An aspartate in a loop near the C-terminal end of the target chain stood out in the binding site, a negative charge among exposed leucines and threonines. The target was a pentapeptide repeat-containing protein from Neosynechococcus sphagnicola, and the binder was a nanobody (VHH) of 118 residues. Structures and changes in binding alike came from computational prediction, with nothing measured at the bench.

Target sequence: MLERYAAGERDFSRQQLSGINLSGANLRGAKLAISDLSAADLSYADLRGSDLSGANLNRAKLSQANLQGANLKTANFEGAVLRGANLSQTNLSWATLKAANLFEATLAGAILFETKLSMAVLPDGTCLD

Starting nanobody: QVQLVEYGGGSVQAGGYLRLSCVASGSTSSIDMYGWYRQAPGKERELVASIFRRGTTEYADSVKGRFTISRDNAKNTVYLQMNSLKPEDTAVYYCAAFSFGRRYKDYWGQGTQVTVSS

Residues were numbered sequentially along each chain, without an antibody numbering scheme. In the starting model, the nanobody's CDR2 gathered around that aspartate, target D124, through F52, R53, R54 and T56, while E58 reached target T106, L107 and A108. Framework L47 lay on target A108 and G109, and D32 of CDR1 on target L122. From CDR3, F100 met a group of target leucines and Y104 covered target L112 to E114. Each variant was compared with its parent, the best design up to that point.

E58N, in CDR2, scored below the starting design. The glutamate had packed against target T106, L107 and A108 and hydrogen-bonded to the backbone of the latter two. With asparagine, the nanobody could not be placed with confidence. A carboxylate is a good acceptor for backbone NH groups, and the shorter, neutral amide probably could not hold the same arrangement.

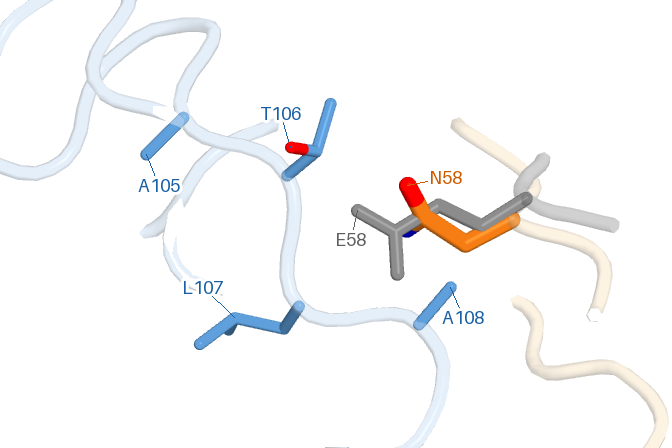
E58N beside target A105 to A108, with the old side chain in gray, the new one in orange and target residues in blue. These views use one predicted model apiece and draw its polar contacts as dashes; the discussion ignores those that don't recur across predictions.

R53L+Y59F+Y104S weakened predicted binding. In the parent, the backbone of R53 had hydrogen-bonded to target D124, Y59 had grazed target A108, and Y104 had rested on target L112, F113 and E114. The variant had no reliable pose. Serine gave up a broad aromatic surface and leucine removed a positive charge near an aspartate, but the loss could not be assigned to any one substitution.

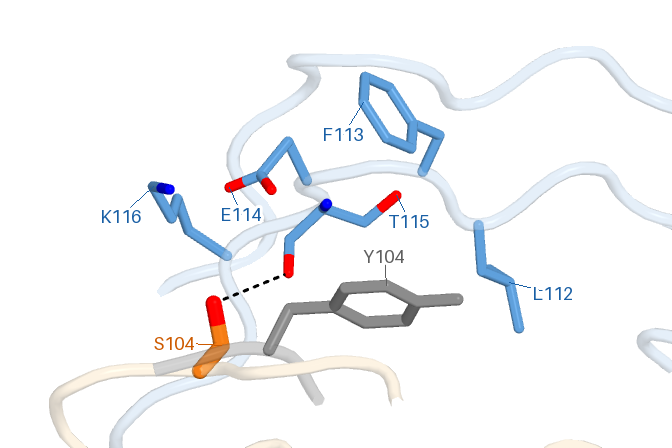
Y104S with target L112 to K116.

G101S, in CDR3, left the score about level. The glycine had brushed target S118, whereas the serine lightly touched target L128 and D129, and neighbouring F100 lost its contact with target L122. A small side chain seemed to be tolerated here without adding anything, and the glycine was kept.

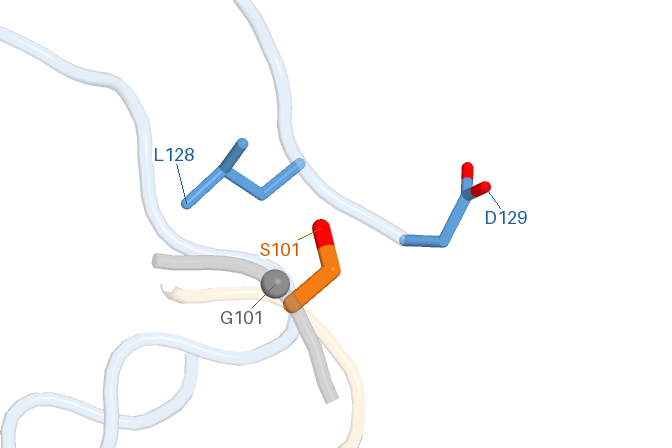
G101S near target L128 and D129.

F100L scored above the starting design and became the parent. Both the old and the new CDR3 residue packed against target L112, L117 and L122, so the contacts alone did not explain the gain. A branched aliphatic side chain may have settled among those leucines more easily than a flat, rigid ring.

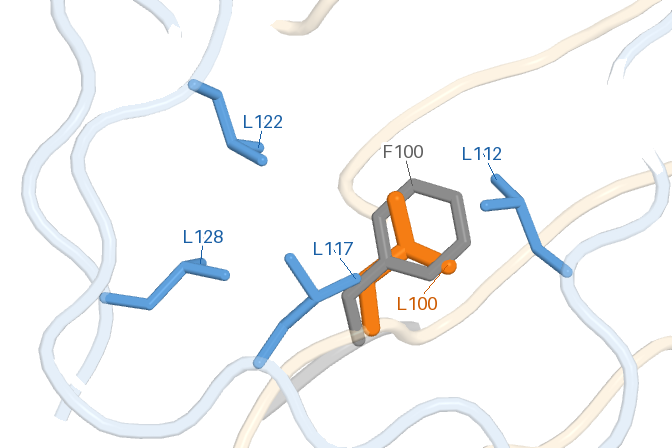
F100L among target L112, L117, L122 and L128.

With R54S+G101H+Y104E, predicted binding was much weaker. R54 had lain against target D124 and hydrogen-bonded to it and to the backbone of G125. G101 had just reached target L117, S118 and L128, and Y104 had covered target L112 to E114. No dependable pose remained. The variant removed a positive charge near target D124, added a negative one near target E114 and put a ring in place of a glycine, any of which could have contributed.

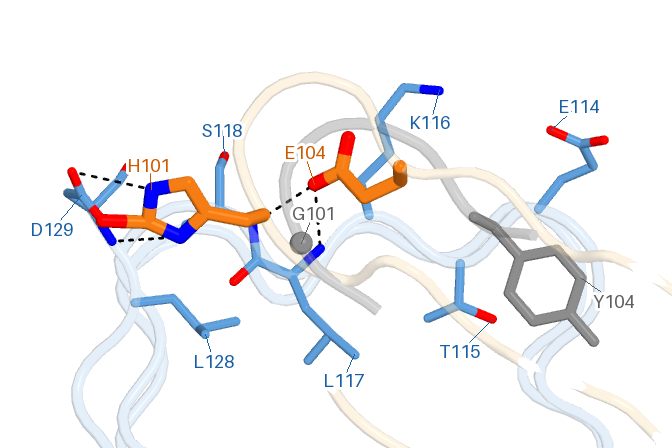
Y104E and G101H with target E114 to S118, L128 and D129.

F52H+R53E+Y104N also fell far below the parent. F52 had packed on target L107, P123 and D124, alongside the backbone bond from R53 to D124, and Y104 had supplied its usual packing. The model could not settle on a placement for this variant. Two aromatic residues had become more polar and an acid had been placed near the target aspartate, all plausible costs that could not be separated.

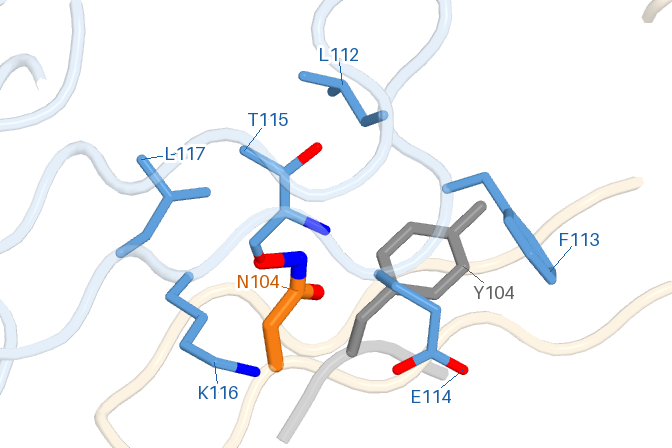
Y104N with target L112 to L117.

Y104G on its own scored below the parent. Where the tyrosine had covered target L112, F113 and E114, the glycine made no consistent contact. Elsewhere, nanobody F52 lost target L107 and nanobody L100 lost target L112. The side chain at 104 therefore appeared to help seat the nanobody beyond its own patch.

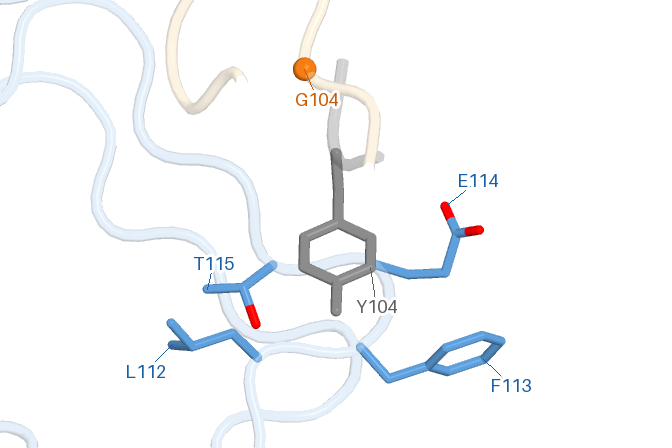
Y104G beside target L112 to T115.

F52Y made no appreciable difference to predicted binding and was not adopted. The tyrosine kept the phenylalanine's packing on target P123 and D124 but not on L107. Nanobody E58 gained a hydrogen bond to target T106, while L100 lost contact with target L112. Either ring could evidently lie against the proline, and the small gains and losses may have cancelled.

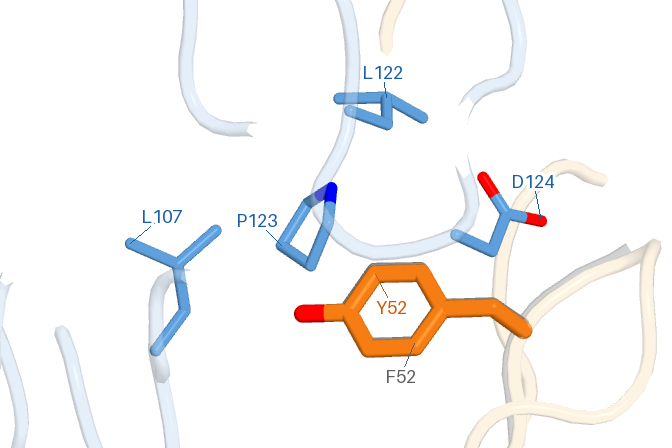
F52Y with target L107 and L122 to D124.

R53K likewise scored on a par with the parent, which stayed as it was. Lysine made the same hydrogen bond to target D124 as arginine had. That bond came from the nanobody's backbone and the positive charge was conserved, which probably explained why the exchange mattered so little.

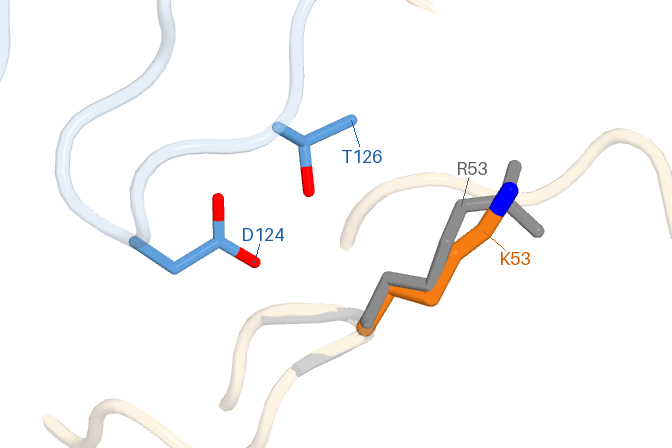
R53K near target D124 and T126.

G101Y made predicted binding far weaker. The glycine had sat at the fringe of target L117, S118 and L128, and with tyrosine there was no trustworthy pose. Since serine had been tolerated and histidine had appeared in another much weaker variant, the likeliest reading was that this part of CDR3 had no room for a ring.

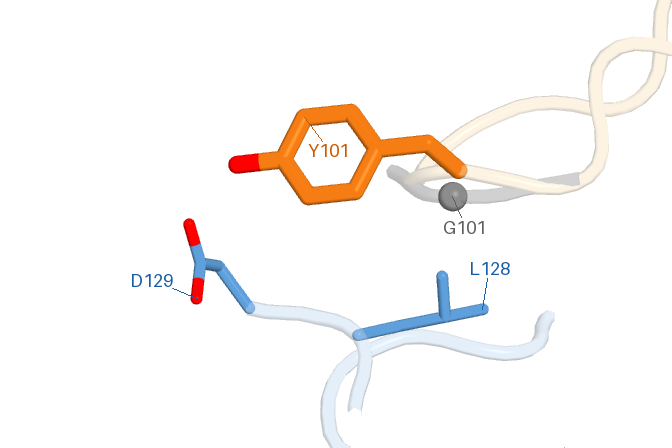
G101Y near target L128 and D129.

Y104D dropped the score far below the parent's. The tyrosine's packing on target L112, F113 and E114 gave way to an uncertain placement of the whole nanobody. The penalty exceeded that of glycine, suggesting more than lost packing. Repulsion between the new carboxylate and target E114 would account for this, and would also fit the earlier variant containing Y104E.

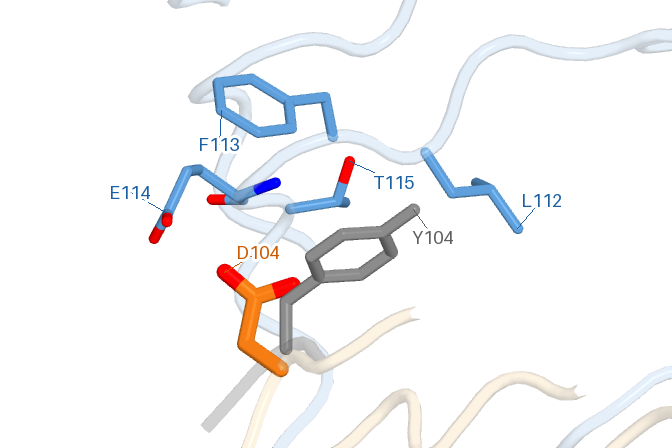
Y104D beside target L112 to T115, with the variant laid onto the earlier design's pose.

F52Y+R53K+Y104R scored far above the parent and replaced it, keeping L100. Y52 lay on target P123 and D124 without the old L107 contact, and K53 retained the backbone bond to D124. R104 traded the tyrosine's packing for hydrogen bonds to the backbone of target L112 and T115. Other contacts shifted too: nanobody D32 and L100 gained target L128, L100 left target L112, and nanobody R102 formed a backbone-to-backbone hydrogen bond with target D129.

F52Y and R53K had each been neutral alone, which pointed to Y104R, although it was not tested singly and the three may have acted together. Arginine's guanidinium group is well suited to donating hydrogen bonds to backbone carbonyls, and its charge would complement nearby target E114.

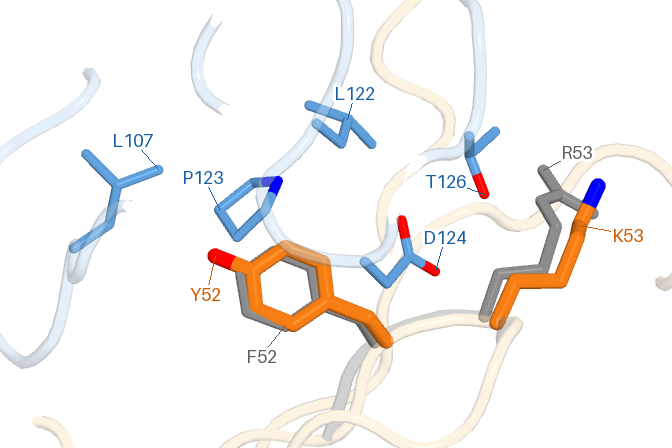
F52Y and R53K with target L107, L122 to D124 and T126.

Predicted binding was much weaker for D32R+R54H+T56H. R32 still packed on target L128, and H56 still packed on target D124. H54 kept the arginine's backbone bond and packing at D124, while adding side-chain hydrogen bonds to target D124 and T126 and packing on T126. The contacts did not explain the drop, and the three substitutions could not be told apart. More contacts did not guarantee a better score.

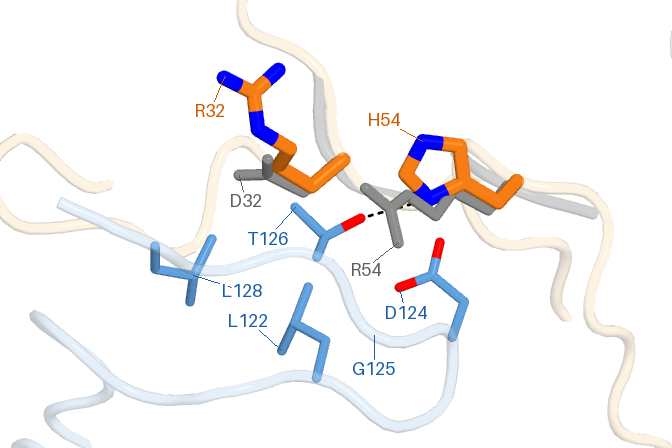
R54H and D32R with target L122, D124 to T126 and L128.

R104T scored below the parent. In place of the arginine's bonds to the backbone of target L112 and T115, threonine packed on L112 and bonded to the T115 backbone through both its side chain and its main chain. Nanobody G101 gained backbone bonds with target L117 and S118, and D32 moved from target L128 to L122. Meanwhile L100 lost target L128 and R102 lost its backbone pairing with target D129. The short, neutral residue seemed to draw CDR3 into a different, less favorable seating, which supported a role for arginine in the earlier gain.

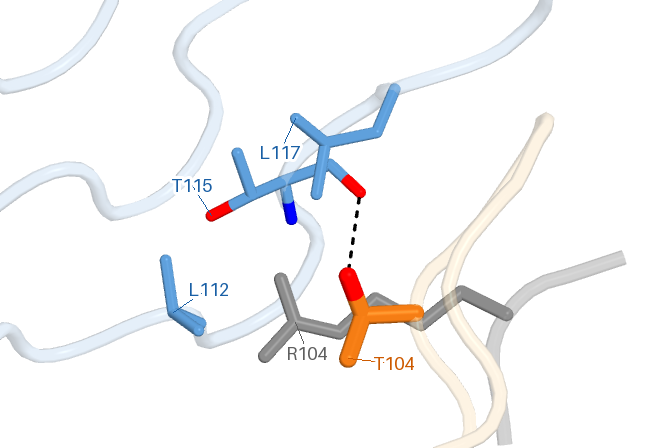
R104T with target L112, T115 and L117, with the old binder laid onto the new pose.

T56K strengthened predicted binding and was carried forward. Threonine at this CDR2 position had touched only target D124, whereas lysine packed on both P123 and D124. Its longer chain probably supplied extra nonpolar contact with the proline. The positive charge may also have suited the aspartate, though no salt bridge was seen.

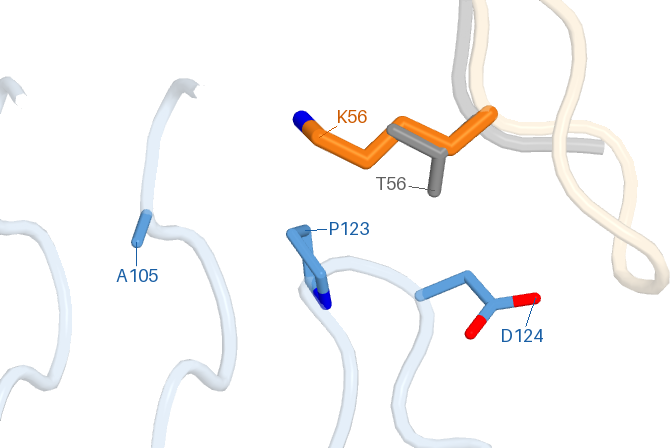
T56K with target A105, P123 and D124.

L100A scored far below the new parent. The leucine had been packed against target L117, L122 and L128, while alanine only skimmed L117 and L128. A methyl group was presumably too small to cover this hydrophobic patch. Together with F100L, the result suggested that leucine offered a better size and shape than either the larger or the smaller residue tried.

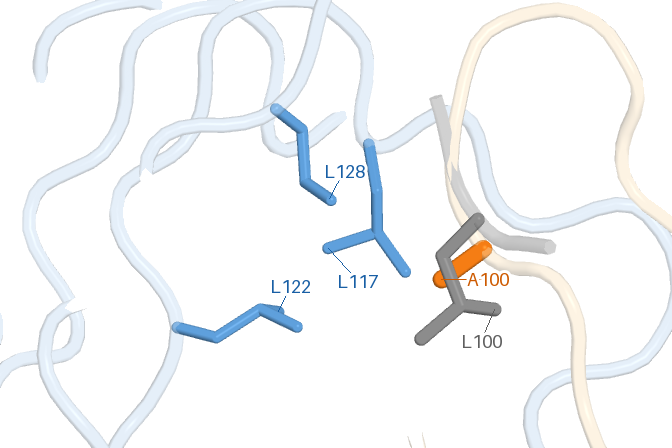
L100A among target L117, L122 and L128.

K56G gave weaker predicted binding. The lysine's packing on target P123 and D124 disappeared, with glycine holding no stable contact, and nanobody R102 stopped packing on target D129. As lysine had now outscored both threonine and glycine, its reach, its charge or both appeared useful here.

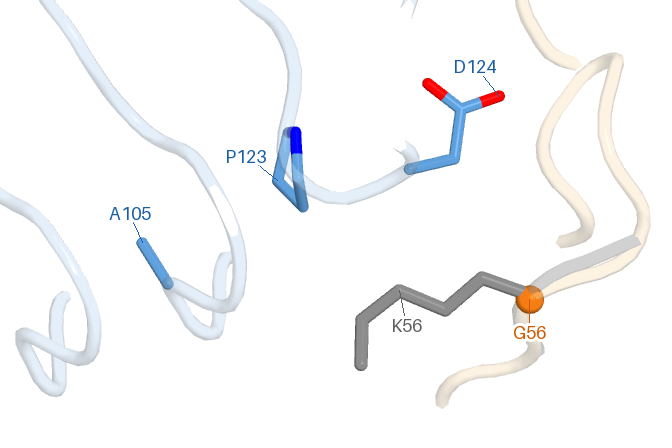
K56G with target A105, P123 and D124.

The best design overall was the parent carrying F52Y+R53K+T56K+F100L+Y104R. It scored far above the starting nanobody, and its interface was predicted with confidence.

Final nanobody: QVQLVEYGGGSVQAGGYLRLSCVASGSTSSIDMYGWYRQAPGKERELVASIYKRGKTEYADSVKGRFTISRDNAKNTVYLQMNSLKPEDTAVYYCAAFSLGRRRKDYWGQGTQVTVSS

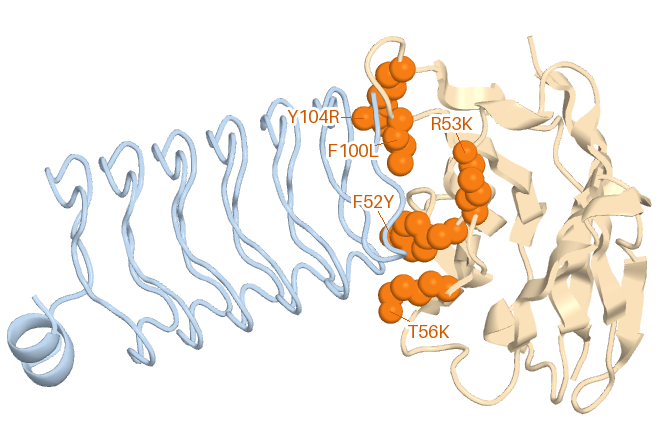
The whole final complex, with the target in pale blue, the nanobody in pale orange and the side chains that differ from the start as orange spheres.

On this target, the predictions favored a hydrophobic anchor with polar contacts on either side. The anchor was a leucine at nanobody position 100, set against target L117, L122 and L128. Next to it, arginine at 104 bonded to the backbone of target L112 and T115, and R102 paired with target D129. Around target P123 and D124, the preferred CDR2 had phenylalanine or tyrosine at 52, backbone hydrogen bonds from 53 and 54, both basic in the best design, and lysine at 56. Glutamate at 58 held the backbone of target L107 and A108, beside framework L47, which was never varied.

The changes to avoid, by the same predictions, were a bulky ring at nanobody position 101, an acidic or very small residue at 104, a shortened side chain at 100 or 56, and asparagine in place of E58. Extra hydrogen bonds did not by themselves mean stronger predicted binding. What the models favored was close packing on the target's leucines, bonds to its exposed backbone and positive charge near its acidic residues.